# Side-chain swaps in a nanobody against ribosomal protein mL49

The target is large ribosomal subunit protein mL49 from Mucoromycotina.

Target sequence: MLRSIISSGLIKRSFSSAKEPAYVVARTSNQSLPVYSEIKNGGTQQLTIIRRIQGDAEALKTEMAALFPDAPKNHIKVNPTNNHIIIKGLYVNELKQWLANKGF

Starting nanobody (the binder), numbered sequentially: QVQLQESGGGLVQAGGSLRLSCAASEHIFSTYNIGWFRQAPGKEREFVAAIFPLLGTIYYADSVKGRFTISRDNAKRTQYLQMSSLKPEDTAVYYCAADRSISISEFRRNADYWGQGTQVTVSS

Predicted complex (target, then binder):
């Protein structure tokens, strides 16, 4: 332990439970989490969209899947063009709270 | 067998306090959101409070906010509703309930599991 804190590189690896996160969800200029509802097909398709994801959105999707244990396989998806996550259903406030509790 | 079991109801004077307990099976406690509803005679059942562990959130109905506190004891697999500053309007049968959806709107409408209820009576 003591011997591993000498160099900044070794200290980072030795003491780092804070390795670089696979993703960051960046708040808007109003300090809001970027989670939005979208209603399509005349109201019959209801979606929740997460934007401003920097990094591995698939990792975020995998963690989010635990919130929906009874959901079908394609309930959550990542749009590879814009790196947004799309969830079937309206969960804006719930997912904002979840992201805030994760430290975003 | 029994998924949710309430206890702690009784008669209390206005301004008093009472703590309700909801003991849950291991499966329910570890994988469900657990909360409280109440129903006065002749009225619709209404949401009181809930803990959503996966979201890390606690919800309260406006009518109880600031007076009621919900908490968990993981070792006992029990959730508590601490009721303070009780009013005659709080008189009801209190039900423990559990649901897996993360939607508070869905939970407020209905839940997968319900306890049998415990009577709380607040006298003036």
């Amino acid at each position: 332990m003591l011997r591993s804190i000498i160099s900044s590189g070794l200290i980072k690896r030795s003491f780092s439970s804070a390795k670089e996160p696979a993703y960051v969800v960046a708040r808007t200029s109003n300090q809001s989490l970027p989670v939005y509802s979208e209603i399509k097909n005349g109201g019959t398709q209801q979606l929740t969209i997460i934007r401003r994801i920097q990094g591995d959105a698939e990792a975020l999707k995998t963690e989010m899947a635990a919130l929906f244990p009874d959901a079908p396989k394609n309930h959550i998806k990542v749009n590879p063009t814009n790196n947004h996550i799309i969830i079937k259903g309206l969960y804006v406030n719930e997912l904002k709270q979840w992201l805030a509790n994760k430290g975003f | 067998q029994v998924q949710l079991q309430e206890s702690g109801g009784g008669l209390v004077q206005a301004g008093g306090s009472l703590r309700l307990s909801c003991a849950a099976s291991e499966h329910i406690f570890s994988t469900y959101n657990i909360g409280w509803f109440r129903q006065a005679p002749g009225k619709e059942r209404e949401f009181v409070a809930a803990i959503f562990p996966l979201l890390g959130t606690i919800y309260y109905a406006d009518s109880v906010k600031g007076r009621f506190t919900i908490s968990r004891d993981n070792a006992k697999r029990t959730q508590y509703l601490q009721m303070s500053s009780l009013k005659p309007e709080d008189t009801a049968v209190y039900y423990c309930a559990a649901d897996r959806s993360i939607s508070i709107s869905e939970f407020r409408r209905n839940a997968d599991y319900w306890g049998q209820g415990t009577q709380v009576t607040v006298s003036s």

All structures and outcomes here are model predictions, and experiments might tell a different story.

Variant 1. The binder takes two swaps, T to V at position 57 in CDR2 and I to F at position 104 in CDR3. Neither old residue has a known partner, because the starting design cannot be placed reliably on the target. The calculation favors the variant, which becomes the running best. V57 rests against target Q97, and the backbone of F104 hydrogen-bonds to target E94. The added nonpolar surface may help seat both loops, though the swaps cannot be credited separately.

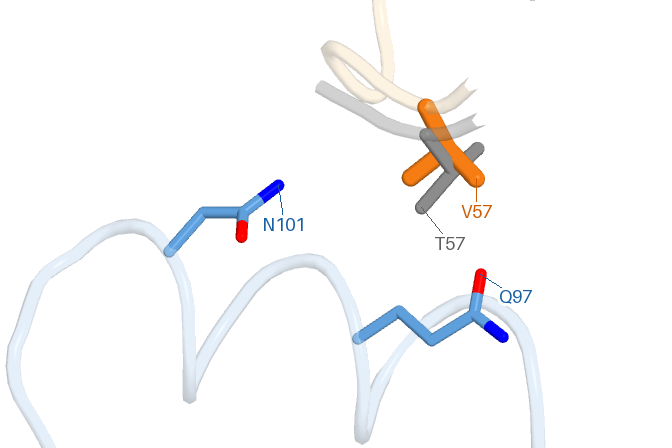
T to V at position 57 near target Q97 and N101, with the old side chain gray, the new one orange and target residues blue. The close-ups each come from a single predicted structure, whose polar contacts are dashed; only those that persist from model to model count as bonds in the text.

Variant 2. In CDR2, the swaps are L to R at position 54 and G to D at position 56. L54 lies against target L67, and the G56 backbone hydrogen-bonds to target N101. The score is essentially unchanged, so the running best stays. R54 adds a hydrogen bond to the backbone of target L67, and D56 keeps the bond to N101. However, binder Y59 loses its hydrogen bond to target Q97, which may offset the addition.

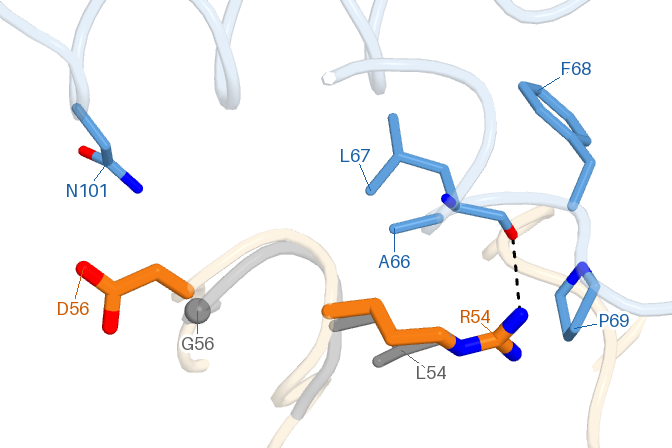
L to R at position 54 and G to D at position 56, with target A66, L67, F68, P69 and N101.

Variant 3. The swap is L to Y at position 55. This CDR2 leucine nestles among target L67, E94 and W98, while its backbone hydrogen-bonds to target N101. The predicted loss is large, and the swap is dropped. The binder no longer has a dependable placement. A long, rigid ring with a polar tip probably fits poorly in the space that holds leucine.

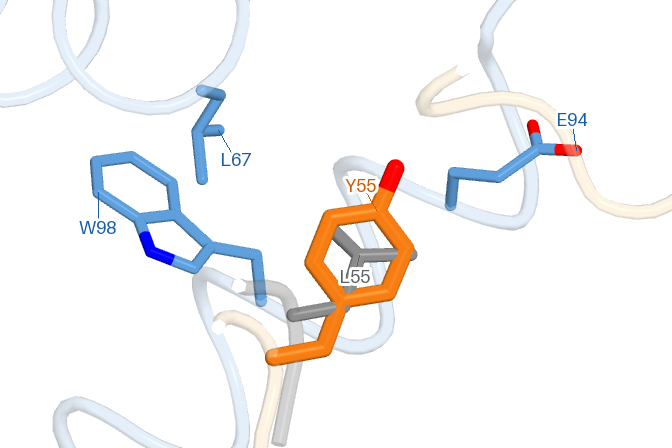
L to Y at position 55, overlaid on the earlier design's pose, with target L67, E94 and W98.

Variant 4. CDR3 changes from S to N at position 103 and from S to T at position 105. S103 sits against target Y91, and S105 grazes target E94. The variant is inferior by the score and is set aside. Its position on the target becomes uncertain. Both replacements are bulkier than serine, so crowding is possible, but either could be responsible.

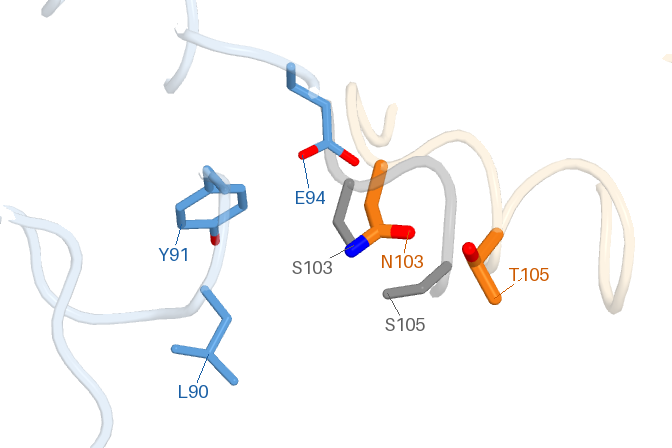
S to N at position 103 and S to T at position 105, with target L90, Y91 and E94.

Variant 5. This variant pairs L to W at position 54 with F to Q at position 104. L54 contacts target L67, and F104 bonds through its backbone to target E94. The calculation strongly disfavors the pair, and neither swap is kept. No trustworthy binding arrangement emerges. Tryptophan may be too broad for its site, or glutamine too polar to replace the phenyl ring.

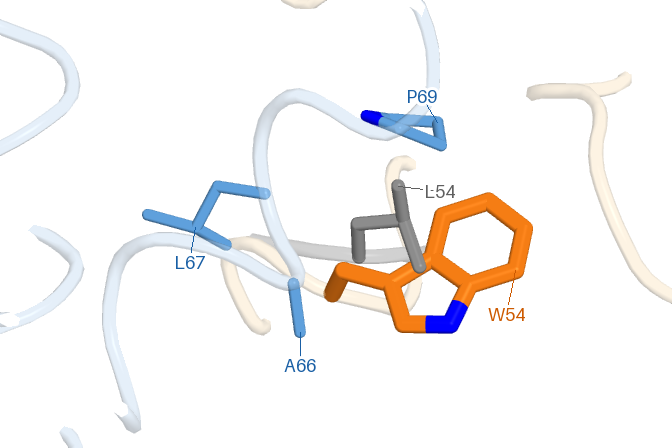
L to W at position 54, with target A66, L67 and P69.

Variant 6. The swap is V to E at position 57, where valine leans on target Q97. A large predicted loss follows, so valine stays. The model cannot settle on a placement for the binder. Glutamate likely spoils a compact nonpolar contact and brings negative charge toward a target helix that already carries E94.

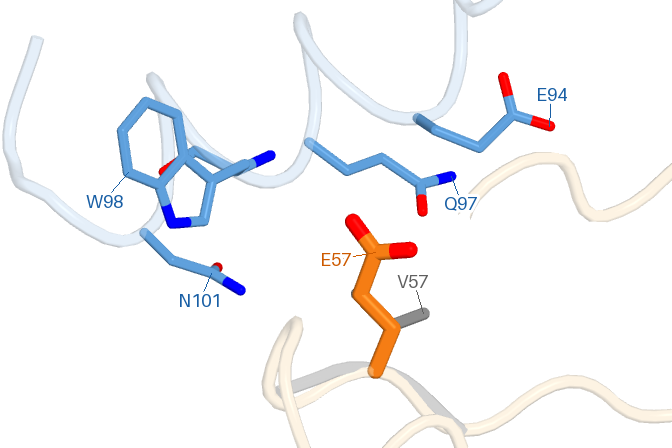
V to E at position 57, overlaid on the earlier design's pose, with target E94, Q97, W98 and N101.

Variant 7. Here L to R at position 54 comes with S to D at position 103. The old residues touch target L67 and Y91, respectively. By the score the variant is inferior, and the running best stands. The docking is again unreliable. Since R54 was tolerated in variant 2, suspicion falls on D103, whose charge may be unwelcome near target E94.

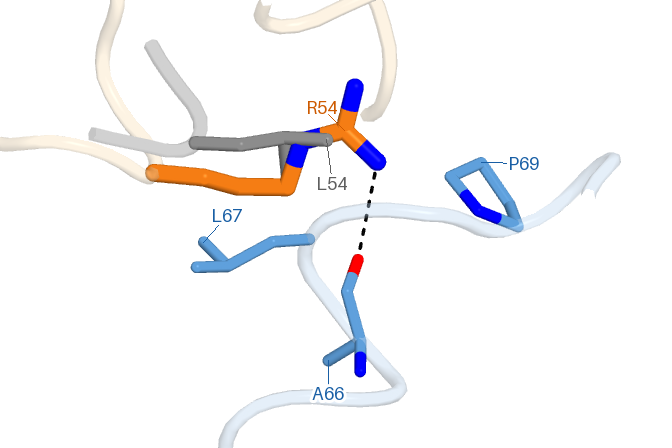
L to R at position 54, with target A66, L67 and P69.

Variant 8. The swap is D to H at position 99, a CDR3 residue with no persistent contact with the target. The variant is superior by the score and becomes the running best. H99 makes no lasting contact either, so the interface does not explain the result. Removing a negative charge might alter how the loop is held.

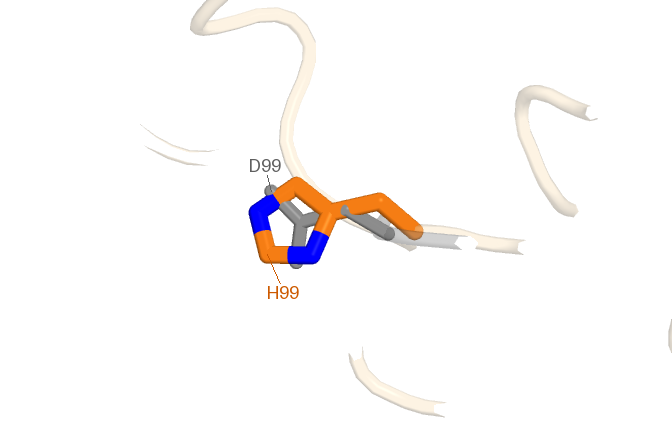
D to H at position 99, with no target residue close enough to draw.

Variant 9. The binder receives L to R at position 54 and S to R at position 105. L54 touches target L67, while S105 now has no steady partner. The result is a predicted gain, and both swaps carry forward. R54 lies along target L67 and P69 and hydrogen-bonds to the L67 backbone, while R105 brushes target L90 and E94. Arginine offers both a hydrocarbon stem and a hydrogen-bonding tip, and extra positive charge may suit a site containing target D70 and E94. Neither swap is tested alone.

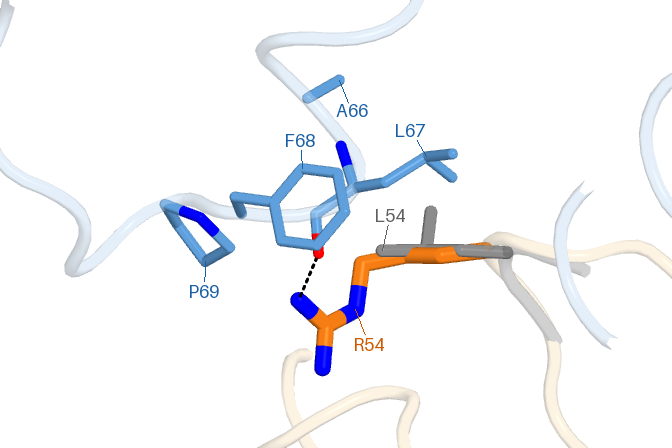
L to R at position 54, with target A66, L67, F68 and P69.

Variant 10. CDR2 takes L to I at position 55 and Y to D at position 59. L55 contacts target L67, E94, W98 and N101, while Y59 rests on and hydrogen-bonds to target Q97. The calculation favors this variant, making it the running best. I55 keeps leucine's contacts, but D59 has no stable partner, and R54 loses its hydrogen bond to target L67. Meanwhile, binder F104 settles against target N93 and E94. A shift that seats CDR3 more closely may outweigh the lost bonds, though which swap causes it is unclear.

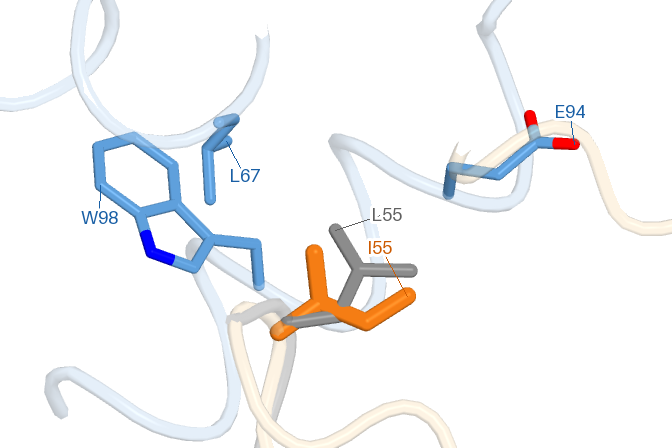
L to I at position 55, with target L67, E94 and W98.

Variant 11. The swap is S to P at position 103, where serine now only skims target Y91 and E94. The variant is far inferior by the score and is discarded. It has no reliable placement. Proline restricts the backbone and may distort the loop beside binder F104. Every replacement tried here belongs to a disfavored variant, suggesting that the turn suits small, adaptable serine.

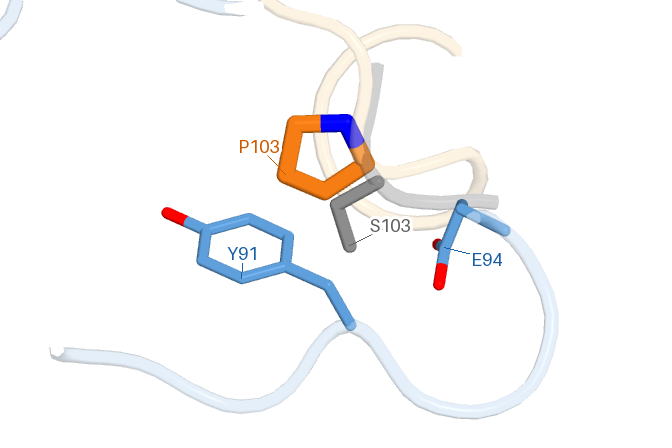
S to P at position 103, with target Y91 and E94.

Variant 12. The swaps are R to Q at position 100 and F to L at position 104, both in CDR3. R100 forms a salt bridge with target D70, while F104 lies against target N93 and E94 and bonds to E94 through its backbone. The calculation disfavors the pair, so both old residues remain. Q100 offers D70 a hydrogen bond without the charge pairing, and L104 keeps the E94 contacts but loses N93. Either change could account for the predicted loss.

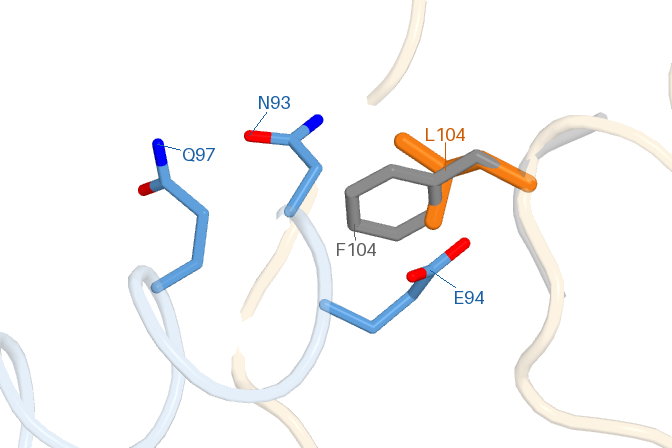
F to L at position 104, with target N93, E94 and Q97.

Variant 13. The sole swap is G to D at position 56, whose backbone hydrogen-bonds to target N101. This brings a predicted gain and a new running best. D56 keeps the same bond and adds no contact, leaving the cause unclear. The swap was part of a neutral pair in variant 2, so its value may depend on the surrounding residues, which now include I55 and D59.

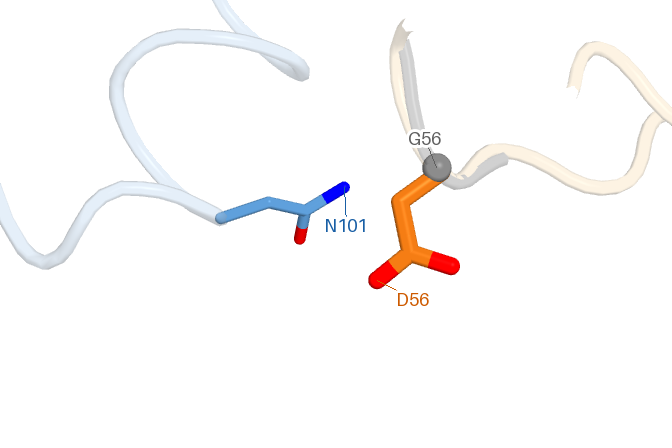
G to D at position 56, with target N101.

Variant 14. This variant combines I to Y at position 55 with R to P at position 105. I55 sits among target L67, E94 and W98 and bonds to N101, while R105 lightly touches target E94. The predicted loss is large, and both swaps are dropped. The binder cannot be positioned with confidence. Tyrosine alone had this effect in variant 3, so it is a likely cause, although proline may also strain CDR3.

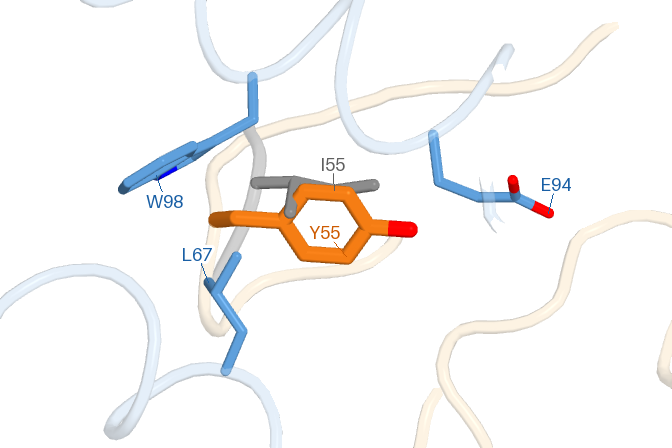
I to Y at position 55, with target L67, E94 and W98.

Variant 15. The swap is I to T at position 58, a CDR2 residue without a regular target contact. The calculation is about indifferent, and the running best keeps isoleucine. T58 also stays clear of the target, which probably explains why a smaller, more polar side chain matters little.

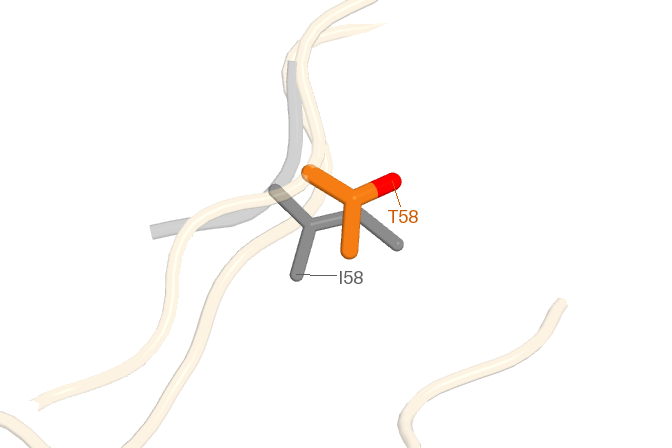
I to T at position 58, with no target residue close enough to draw.

Variant 16. CDR3 takes S to D at position 101 and A to P at position 111. S101 makes only glancing contact with target Y91, and A111 has no steady contact. The variant is superior by the score, and both swaps join the running best. D101 rests against target Y91 and hydrogen-bonds to it, while binder I102 loses contact with target L67. A carboxylate is a good acceptor for a tyrosine hydroxyl, which may explain the predicted gain. P111 remains off the interface, and any effect of it is unresolved.

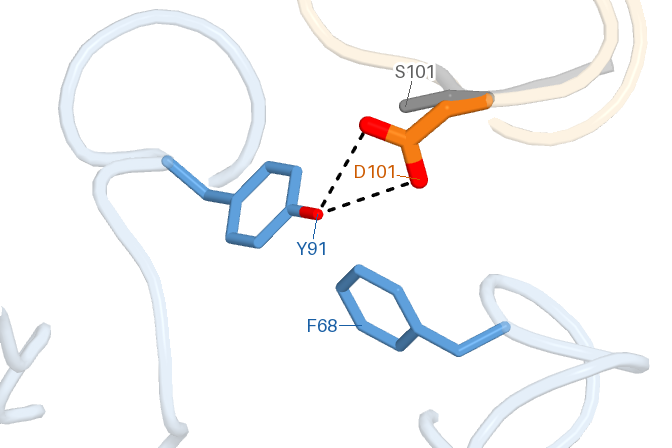
S to D at position 101, with target F68 and Y91.

Variant 17. The swap is F to D at position 104. The ring now spreads across target N93, E94 and Q97, and the backbone bonds to E94. The calculation disfavors the swap by a wide margin, and phenylalanine stays. D104 retains only the backbone bond. Binder I102 and S103 pick up contacts with target L67 and Y91, respectively, without making up the difference. Losing the ring's broad surface while placing a negative charge beside target E94 is the likely cost.

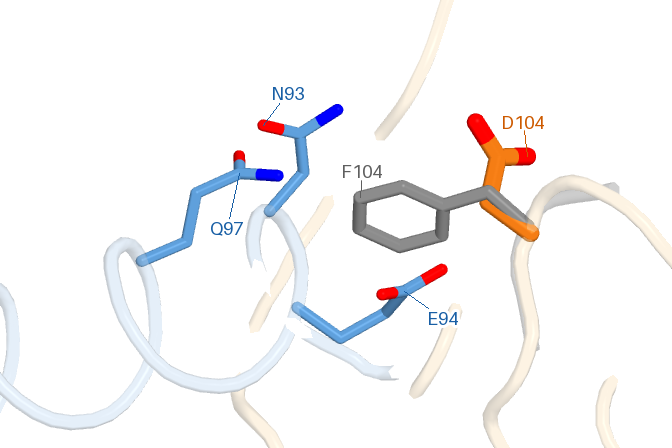
F to D at position 104, with target N93, E94 and Q97.

Variant 18. The swaps are V to D at position 57 and D to T at position 101. V57 touches target Q97, while D101 lies against and hydrogen-bonds to target Y91. The variant is much inferior by the score and is not kept. No dependable placement remains. D57 echoes the acidic swap in variant 6 and may fail for similar reasons, but T101 could contribute.

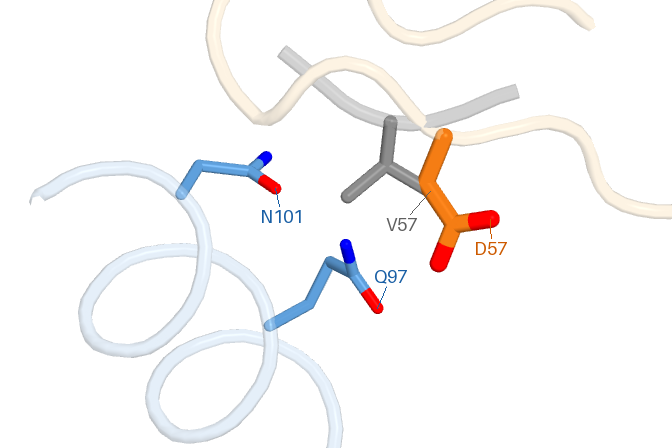
V to D at position 57, with target Q97 and N101.

Variant 19. The swap D to T at position 101 comes alone, replacing the aspartate that bonds to target Y91. It gives a predicted loss, so aspartate stays. T101 has no lasting target contact, although binder I102 and S103 gain contacts with target L67 and Y91, respectively. This supports a real role for D101 in the modelled interface. The milder loss than in variant 18 also implicates D57 there.

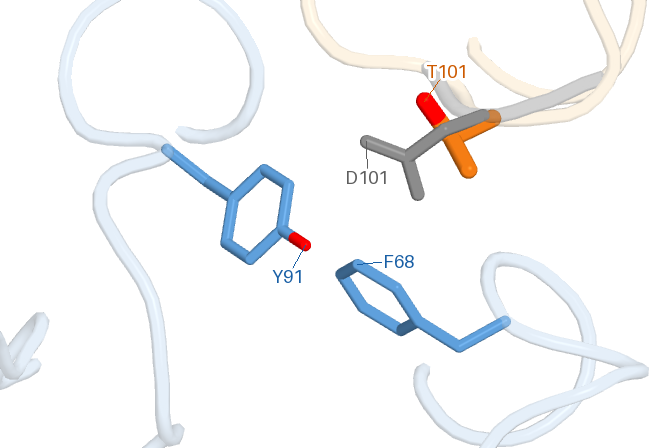
D to T at position 101, with target F68 and Y91.

The overall best is variant 16, which carries the swaps from variants 1, 8, 9, 10, 13 and 16. It is far superior to the start by the score, and its interface is predicted with confidence.

Final nanobody: QVQLQESGGGLVQAGGSLRLSCAASEHIFSTYNIGWFRQAPGKEREFVAAIFPRIDVIDYADSVKGRFTISRDNAKRTQYLQMSSLKPEDTAVYYCAAHRDISFREFRRNPDYWGQGTQVTVSS

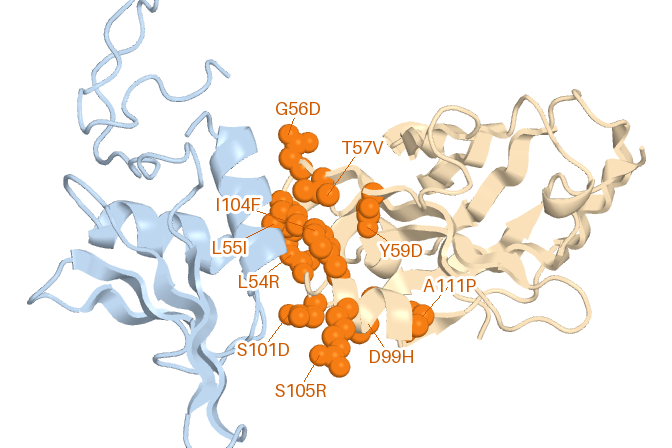
The final complex, with the target pale blue, the binder pale orange and side chains that differ from the start as orange spheres.

The predictions favor a binder that engages the target's helices with nonpolar side chains and backbone hydrogen bonds. At binder position 55, they favor an aliphatic residue, isoleucine or leucine, against target L67, E94 and W98. The backbones of binder I55 and D56 bond to target N101. Position 57 suits a compact valine against target Q97, and position 104 suits a phenyl ring across target N93, E94 and Q97.

At the target's loops, the favored design adds charged side chains. Binder R100 pairs with target D70, D101 hydrogen-bonds to target Y91, and I102 lies against target F68 and Y91. Binder R54 runs along target L67 and P69 and, in the final model, again bonds to the L67 backbone. Histidine at position 99 and aspartate at position 56 are also favored, for reasons the contacts do not reveal.

The calculations argue against tyrosine at binder position 55, acidic residues at 57, aspartate at 104, proline at 103 and threonine at 101. Other replacements of binder S103, and the removal of R100, also look unpromising, although that evidence comes only from paired swaps.